# Fitting a nanobody to an aromatic patch edged with arginine

The target was a cyclophilin TM1367-like domain-containing protein from Halobacteria, and the binder was a nanobody. The site mixed two kinds of chemistry. Its strands displayed exposed tryptophan and tyrosine rings, which favor close nonpolar contact, while arginines and polar loop residues nearby favored charge and hydrogen bonding. A good binder had to cover the rings without burying polar groups that were left unpaired.

Target sequence: MSESDLVVTVDGTEIEASWASESPETRRALADVLPVEGRAARWGDELYFDVSVNVDLEPNARAEVEPGTIAYWPQGPAVCLFWGPTPASTGTQPRAASPVNVVAQLDDITPLSRLPDGAGATVRIVDN

Starting nanobody sequence: EVQLVESGGGLVQAGGSLRLSCVASGITISNNMMAWYRQPPGNERDWVATIFTKYPVEADSVKGRFTVSRDNAKNTLYLQMNSLEPEDTATYYCWDEDNDIWGQGTLVTVSS

Predicted complex (target, then binder):
């Protein structure tokens, strides 16, 4: 059995996640303030909530991400969870409003895909 | 009784500017997620800009030319449109995403 790096709770439903390597400064800064929790707002198939992390965009920052991506949005500053199209999307892929630093990947997006249309959620991220 | 009413559209030459307004009545929009969308003739409605509670973001196609803003004292959302191009021709709609309320739209025509 492999151990996951993170546990993400969305309205009480736990989802395992693993750190990505794309944004090392952001990963370090976010890890230093875990656990984080917030009432996440909804933007298409994205949830986001404010975090007390101040990191600039990293070289691998991008707007288009994969379903299950956990990312950091400097303009909030916010942590974002993506699982499907947003208003910025041109197809089926998730797309942030502006470039984000990708930090982690959810193992399973099914609990997110079952949220009521347009619904926010309370999101908590802890290290495992 | 809750309404969003857009105004400020019209005919403008390429390179020109317009400021659209969206006045809300029956609700207070100061903390709402508010957006502008546009529908070009014969096309689907496209996202233009959103103000996320406290932070405005504009779509890549209009970034640097359009700016979304909000005046809480006037309960009004704005779209400042500069350096207009013929492809910006569309009906522009205001949307309160939190309450799922759309305005009736205001037509912008950009001539070459």
């Amino acid at each position: 059995m492999s151990e996951s790096d993170l546990v993400v709770t969305v309205d009480g439903t736990e989802i395992e996640a693993s750190w990505a390597s794309e944004s090392p400064e952001t990963r370090r800064a976010l890890a230093d303030v875990l656990p984080v929790e917030g009432r996440a707002a909804r933007w298409g198939d994205e949830l986001y909530f404010d975090v007390s992390v101040n990191v600039d965009l990293e070289p691998n920052a991008r707007a288009e991400v994969e379903p299950g991506t956990i990312a950091y949005w400097p303009q909030g500053p916010a942590v974002c969870l993506f699982w499907g199209p947003t208003p910025a999307s041109t197809g089926t892929q998730p797309r942030a409003a502006s470039p984000v630093n990708v930090v982690a990947q959810l193992d399973d997006i099914t609990p997110l895909s079952r949220l009521p249309d347009g619904a926010g959620a309370t999101v908590r991220i802890v290290d495992n | 009784e809750v309404q969003l009413v857009e105004s400020g559209g019209g005919l403008v030459q390429a390179g020109g500017s317009l400021r659209l307004s969206c006045v809300a009545s029956g609700i207070t929009i100061s903390n709402n997620m508010m957006a502008w969308y546009r529908q070009p003739p014969g096309n689907e409605r496209d996202w233009v800009a959103t103000i996320f509670t406290k932070y405005p973001v504009e779509a890549d196609s209009v970034k640097g030319r359009f700016t979304v803003s909000r005046d809480n004292a006037k309960n009004t959302l704005y779209l400042q449109m500069n350096s207009l191009e013929p492809e910006d021709t569309a009906t522009y709609y205001c949307w309160d995403e939190d309450n799922d309320i759309w305005g009736q739209g205001t037509l912008v025509t950009v001539s070459s």

Residues are numbered sequentially along each chain, not by an antibody scheme. The structures and the outcomes below all came from computation; nothing was measured in a laboratory.

In the starting model, the binder's Phe52, in CDR2, lay at the center, against the target's Trp43, Tyr48, Trp73 and Ala97. Around it, Met33 in CDR1 covered Trp43 and Tyr48, Tyr55 in CDR2 lay on Trp73 and Gln75, and Val57 in CDR2 touched Trp73 and Ala97. Two framework residues completed the interface: Trp47 against Trp43, Pro87, Ala88 and Ala97, and Asp60 in a salt bridge with Arg95. This was the first current lead.

## M33A

The first variant shortened Met33, the CDR1 residue resting on the target's Trp43 and Tyr48, to alanine. If one word had to sum up M33A, the prediction would make it "worse", and the lead stayed as it was. The model gave no reliable placement for Ala33, so its contacts could not be read. Alanine probably offered too little side chain to cover the two rings.

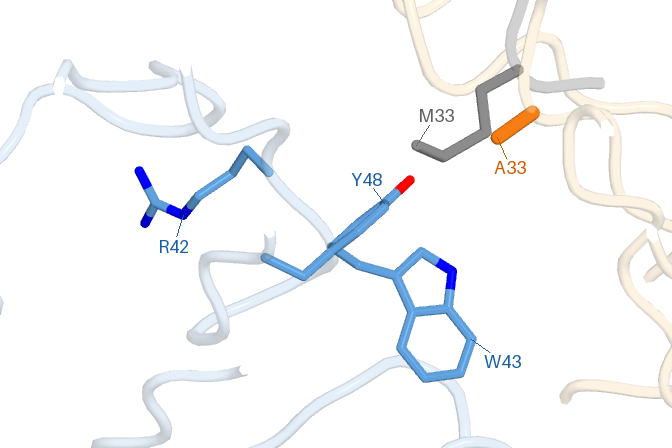
Close-up of M33A, with the old side chain in gray, the new one in orange and the target's Arg42, Trp43 and Tyr48 in blue. Throughout, dashed lines are the polar contacts of just the one model drawn; the description keeps to bonds found in a majority of the models.

## F52D

Next, the central Phe52 became aspartate. The phenylalanine had touched Trp43, Tyr48, Trp73 and Ala97 of the target. With F52D, the predicted affinity of the binder for the target fell sharply, and the substitution was dropped. No trustworthy pose emerged for Asp52. A likely reason is that a small, charged side chain is a poor replacement for a nonpolar ring among aromatic residues.

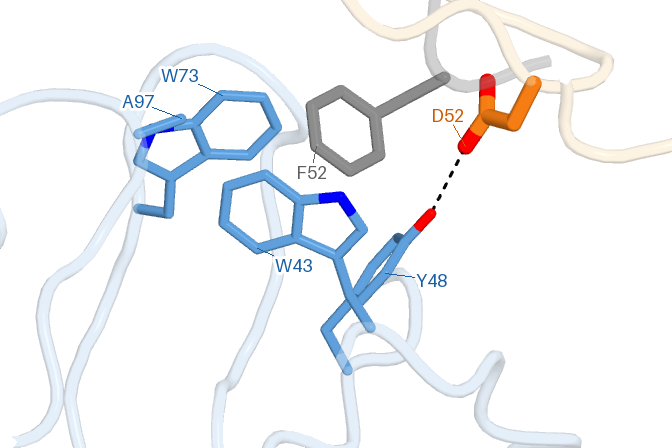
Close-up of F52D beside the target's Trp43, Tyr48, Trp73 and Ala97.

## K54R/Y55L/V57N

This variant changed three CDR2 residues of the current lead. Lys54 had only grazed the target's Asp50 and Gly76, Tyr55 had covered Trp73 and Gln75, and Val57 had touched Trp73 and Ala97. In the K54R/Y55L/V57N variant, recognition of the target was predicted to be far poorer than in the lead, which was kept. The new residues could not be placed with confidence. Putting polar asparagine where valine had met nonpolar surface may have hurt, but the three effects cannot be separated.

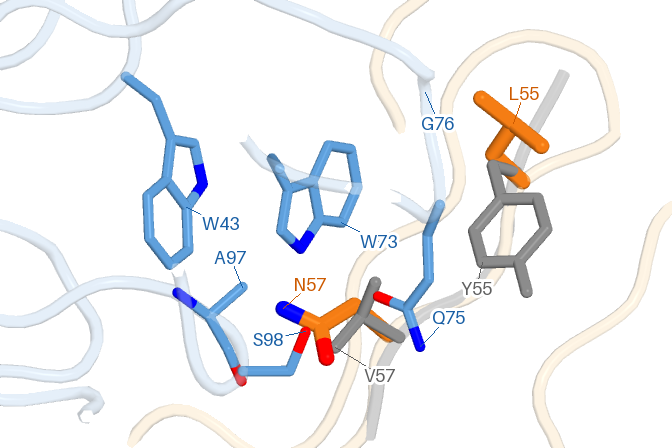
Close-up of Y55L and V57N, laid onto the earlier design's pose, with the target's Trp43, Trp73, Gln75, Gly76, Ala97 and Ser98.

## T28D/F52N/Y55F

Here Thr28, a CDR1 residue with no steady target contact, became aspartate. Phe52, still at the center of the aromatic patch, became asparagine, and Tyr55, on Trp73 and Gln75, lost its hydroxyl as phenylalanine. Summary for T28D/F52N/Y55F: a large predicted setback, so none of the three was carried forward. The model settled on no dependable contacts for them. Asparagine's polarity at position 52 is a plausible cause, though the variant did not isolate it.

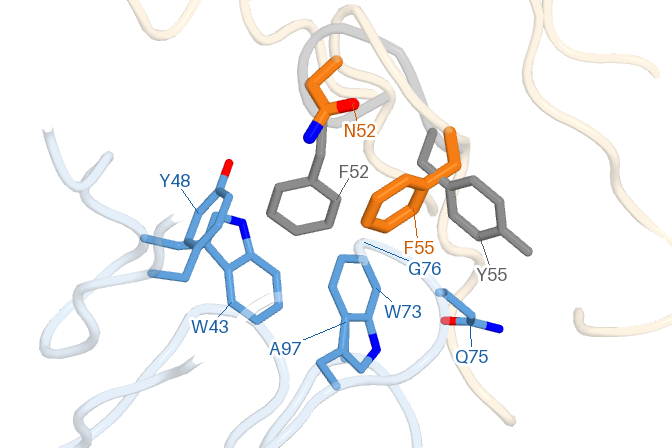
Close-up of F52N and Y55F, laid onto the earlier design's pose, with the target's Trp43, Tyr48, Trp73, Gln75, Gly76 and Ala97.

## M33W/T50S/F52Y

This variant enlarged Met33 to tryptophan, trimmed Thr50 to serine and added a hydroxyl to the central ring by making Phe52 tyrosine. Met33 had covered Trp43 and Tyr48, Thr50 in CDR2 had brushed Trp43, and Phe52 had held its four contacts. "Much worse" would sum up the prediction, and the lead was unchanged. The new contacts remained unresolved. The added bulk at positions 33 and 52 may have been hard to fit, but the blame cannot be divided.

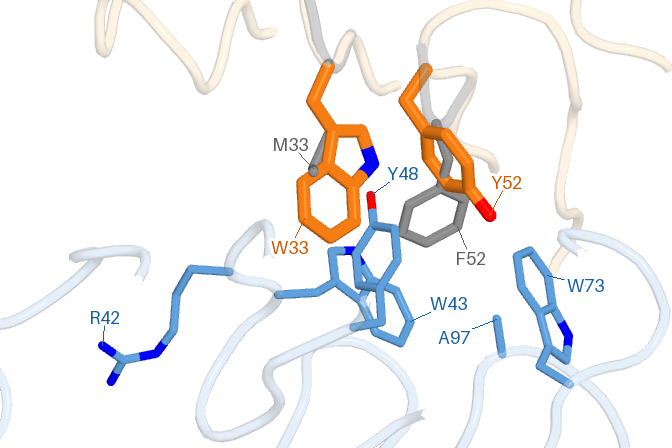
Close-up of F52Y and M33W, laid onto the earlier design's pose, with the target's Arg42, Trp43, Tyr48, Trp73 and Ala97.

## Y55A

A single substitution cut Tyr55, which lay on the target's Trp73 and Gln75, back to alanine. With Y55A, the predicted affinity of the binder for the target rose, and the variant became the current lead. Ala55 kept contact with Gln75 but not with Trp73. Lost contact does not explain a gain; perhaps the smaller side chain relieved crowding in CDR2.

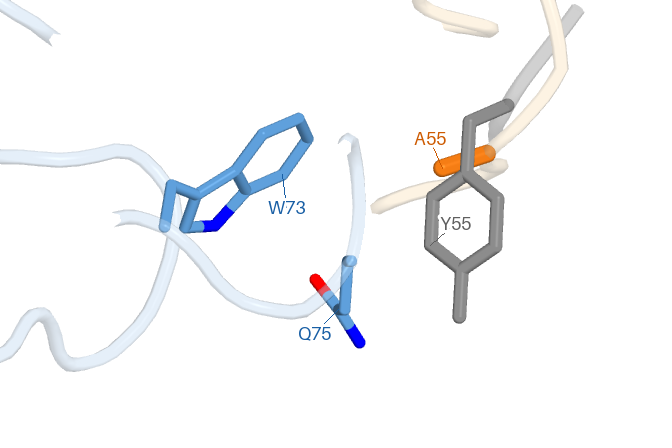
Close-up of Y55A beside the target's Trp73 and Gln75.

## F52I/K54S/E97P

Built on the Ala55 lead, this variant replaced Phe52 with isoleucine, Lys54 with serine and Glu97 with proline. Phe52 still touched Trp43, Tyr48, Trp73 and Ala97; Lys54 grazed Asp50 and Gly76, and Glu97, in CDR3, grazed Trp43. In the F52I/K54S/E97P variant, recognition was predicted to be far poorer than in the lead, which stood. No firm contacts could be assigned. Isoleucine is nonpolar but lacks a ring, which may have mattered, although any of the three could have contributed.

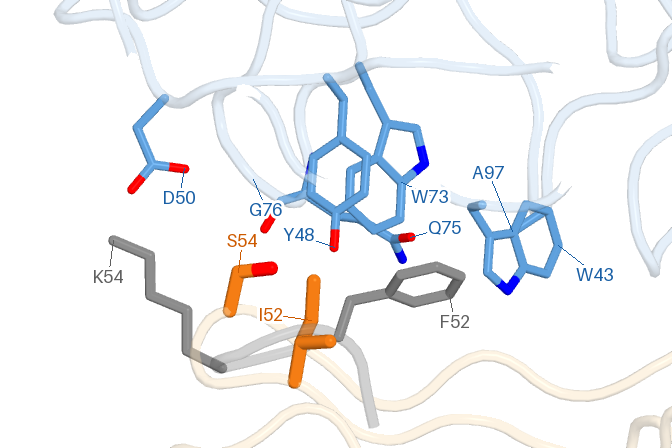
Close-up of F52I and K54S, laid onto the earlier design's pose, with the target's Trp43, Tyr48, Asp50, Trp73, Gln75, Gly76 and Ala97.

## M33Q/E97D/N99D

This variant made Met33 glutamine, shortened Glu97 to aspartate and gave Asn99 a negative charge, also as aspartate. In the lead, Met33 lay on Tyr48, Glu97 grazed Trp43, and Asn99 in CDR3 had no steady target contact. Summary for M33Q/E97D/N99D: a predicted improvement, and all three substitutions entered the current lead. Gln33 now hydrogen-bonded to Tyr48 and to the backbone of Arg42. Asp97 lightly touched Arg42 and Trp43, while Asp99 still had no steady contact. The new hydrogen bonds are the clearest candidate for the gain, but the variant did not separate the three.

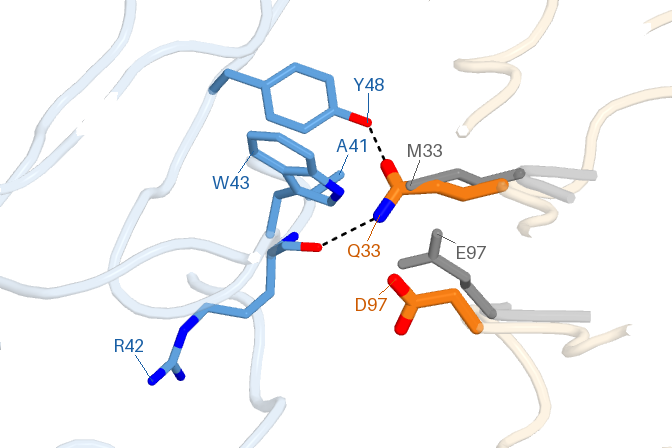
Close-up of M33Q and E97D beside the target's Ala41, Arg42, Trp43 and Tyr48.

## K54Q/A55Y/D97V

Here Lys54 lost its charge as glutamine, Ala55 returned to tyrosine, and Asp97 became valine. Lys54 had grazed Gly76, Ala55 now lay on Trp73, and Asp97 lightly touched Arg42 and Trp43. The word for this variant would be "worse", by a wide predicted margin, and the lead was retained. The replacements had no reliable placement. Loss of the acidic group near Arg42 may have contributed, alongside the other two changes.

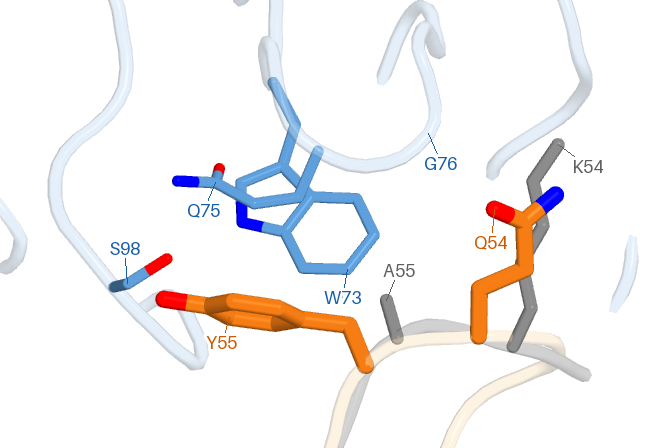
Close-up of A55Y and K54Q beside the target's Trp73, Gln75, Gly76 and Ser98.

## Q33L/T50I/F52Q

This variant swapped polar and nonpolar character. Gln33, hydrogen-bonded to Tyr48 and the Arg42 backbone, became leucine; Thr50, near Trp43, became isoleucine; and Phe52, on its four target residues, became glutamine. With Q33L/T50I/F52Q, predicted affinity fell steeply, and the lead was kept.

The binder shifted its pose. Leu33 lay on Tyr48 and Trp73, Ile50 covered Trp43 and Trp73, and Gln52 hydrogen-bonded to Asp50 and touched Gly76. Elsewhere, the binder's Tyr37 and Thr53 gained hydrogen bonds to Trp43 and the Gly76 backbone, and Lys54 met Gln75. These gains evidently did not compensate, perhaps because the central ring was gone.

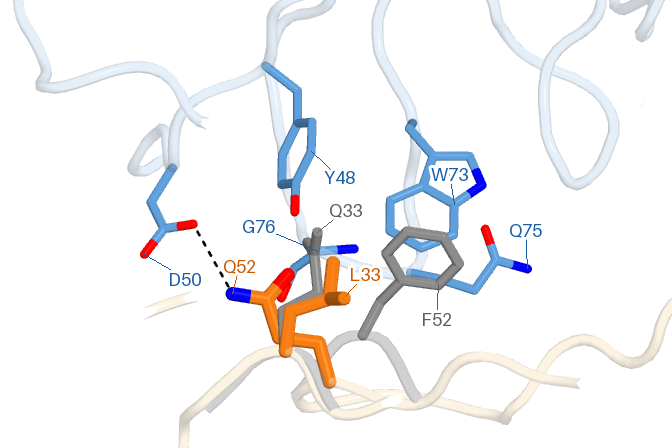
Close-up of F52Q and Q33L, with the old binder laid onto the new pose and the target's Tyr48, Asp50, Trp73, Gln75 and Gly76 shown.

## F52W

Phe52, still against Trp43, Tyr48, Trp73 and Ala97, was exchanged alone for the larger aromatic tryptophan. In the F52W variant, recognition of the target was predicted to be far poorer than in the lead, which did not change. Trp52 could not be placed confidently. Since aromatic character was preserved, the extra size is the likelier problem.

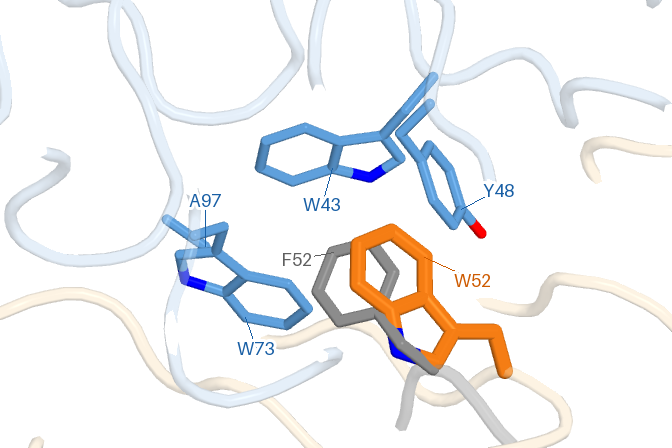
Close-up of F52W beside the target's Trp43, Tyr48, Trp73 and Ala97.

## F52T

The same phenylalanine, with the same four contacts, was next reduced to threonine. Summary for F52T: a severe predicted setback, and Phe52 remained. Thr52 made only slight contact with Tyr48 and Trp73. Nearby, Thr53 hydrogen-bonded to Tyr48, and Lys54 reached Tyr48 and Asp50. Those additions probably could not replace the nonpolar surface lost with the ring.

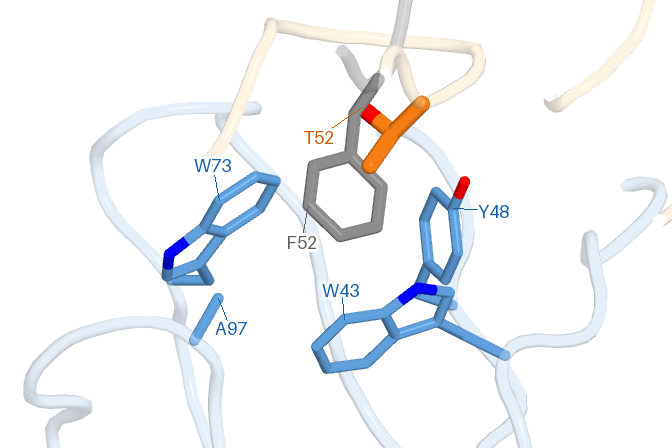
Close-up of F52T beside the target's Trp43, Tyr48, Trp73 and Ala97.

## T50S/F52E/D97H

This variant trimmed Thr50 to serine, made Phe52 glutamate and changed Asp97 to histidine. Thr50 had brushed Trp43, Phe52 had spanned the aromatic patch, and Asp97 had lightly touched Arg42 and Trp43. "Far worse" was the predicted verdict, and nothing was carried forward. The model offered no dependable new contacts. Placing glutamate's charge among the rings was probably costly, though the other changes may have added to the loss.

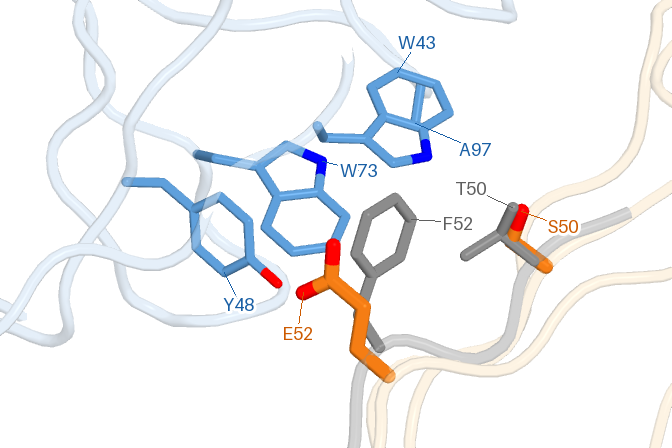
Close-up of F52E and T50S, laid onto the earlier design's pose, with the target's Trp43, Tyr48, Trp73 and Ala97.

## Q33V

Gln33, with its hydrogen bonds to Tyr48 and the Arg42 backbone, was replaced by valine. With Q33V, the predicted affinity of the binder for the target fell, and glutamine stayed in the lead. Val33 only skimmed Tyr48. Its nonpolar side chain cannot form hydrogen bonds, which plausibly accounts for the loss.

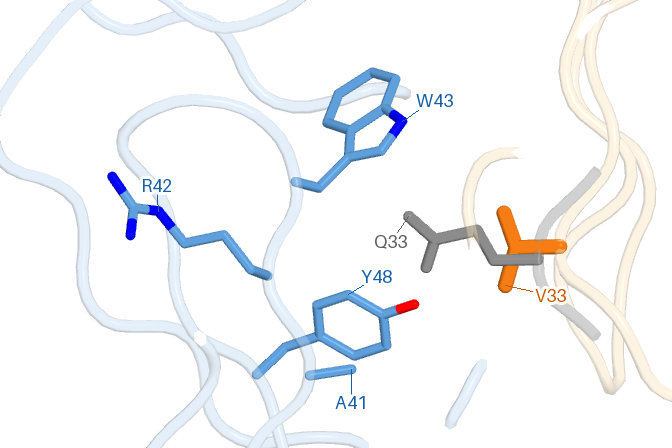
Close-up of Q33V beside the target's Ala41, Arg42, Trp43 and Tyr48.

## D97G

Asp97, in light contact with Arg42 and Trp43, was stripped to glycine. In the D97G variant, recognition was predicted to be far poorer than in the lead, so Asp97 was kept. Gly97 had no steady target contact, although Gln33 now lay on Trp43. The contacts lost were too slight to explain so large a drop fully; removing a negative charge near Arg42 may be part of it.

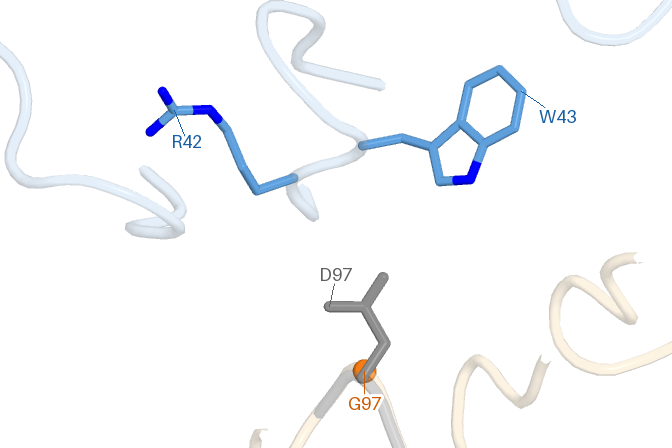
Close-up of D97G beside the target's Arg42 and Trp43.

## F52V/A55K/D97I

The last variant made Phe52 valine, Ala55 lysine and Asp97 isoleucine. Phe52 held its four contacts, Ala55 lay on Trp73, and Asp97 touched Arg42 and Trp43 lightly. Summary for F52V/A55K/D97I: a large predicted setback, leaving the lead in place. None of the new side chains had a reliable pose. Valine's smaller surface at position 52 may have contributed, but the three effects remain entangled.

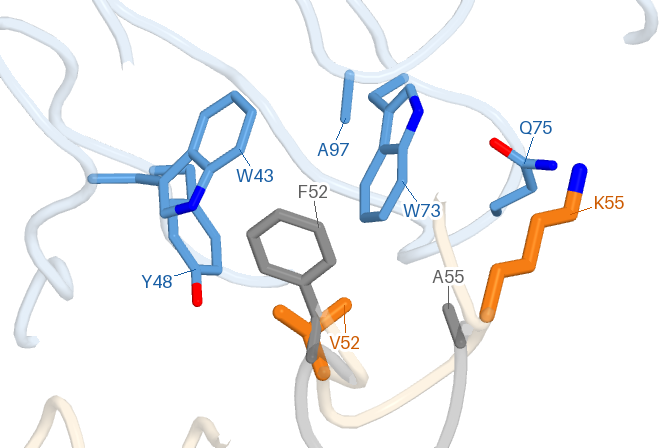
Close-up of F52V and A55K, laid onto the earlier design's pose, with the target's Trp43, Tyr48, Trp73, Gln75 and Ala97.

## The final design

The overall best was the lead carrying M33Q, Y55A, E97D and N99D. It was predicted to be far better than the starting design, with moderate confidence in its modelled interface.

Final nanobody sequence: EVQLVESGGGLVQAGGSLRLSCVASGITISNNQMAWYRQPPGNERDWVATIFTKAPVEADSVKGRFTVSRDNAKNTLYLQMNSLEPEDTATYYCWDDDDDIWGQGTLVTVSS

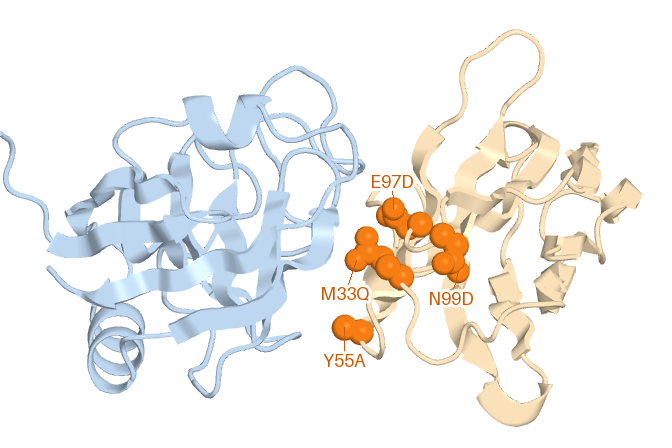
The whole final complex, with the target in pale blue, the binder in pale orange and the side chains that differ from the start as orange spheres.

## What this target wants from a binder

The predictions favor phenylalanine at binder position 52, against the target's Trp43, Tyr48, Trp73 and Ala97. Aspartate, tryptophan and threonine each failed there alone, and every combination that replaced Phe52 also fell far behind. The site seems to want a nonpolar ring of that size, and charged, small or bulkier replacements are best avoided.

At position 33, they favor a polar side chain able to hydrogen-bond with Tyr48 and the Arg42 backbone. Glutamine arrived with two other changes, but its replacement by valine alone was unfavorable, as alanine had been in place of the original methionine. At position 55, small alanine beat tyrosine in a direct comparison. Larger residues there appeared only in losing combinations, so the case against them is weaker.

Position 97 favors an acidic residue near Arg42. Glycine alone was costly, but whether aspartate beats glutamate was never isolated, nor was the value of Asp99. Trp47, against Trp43, Pro87 and Ala88, and Asp60, paired with Arg95, persisted in the final model. Neither was tested by substitution, so keeping a broad nonpolar surface and a negative charge there is a sensible inference, not a tested rule. Val57, touching Ala97, was changed only within a losing group, so keeping it nonpolar is a cautious preference.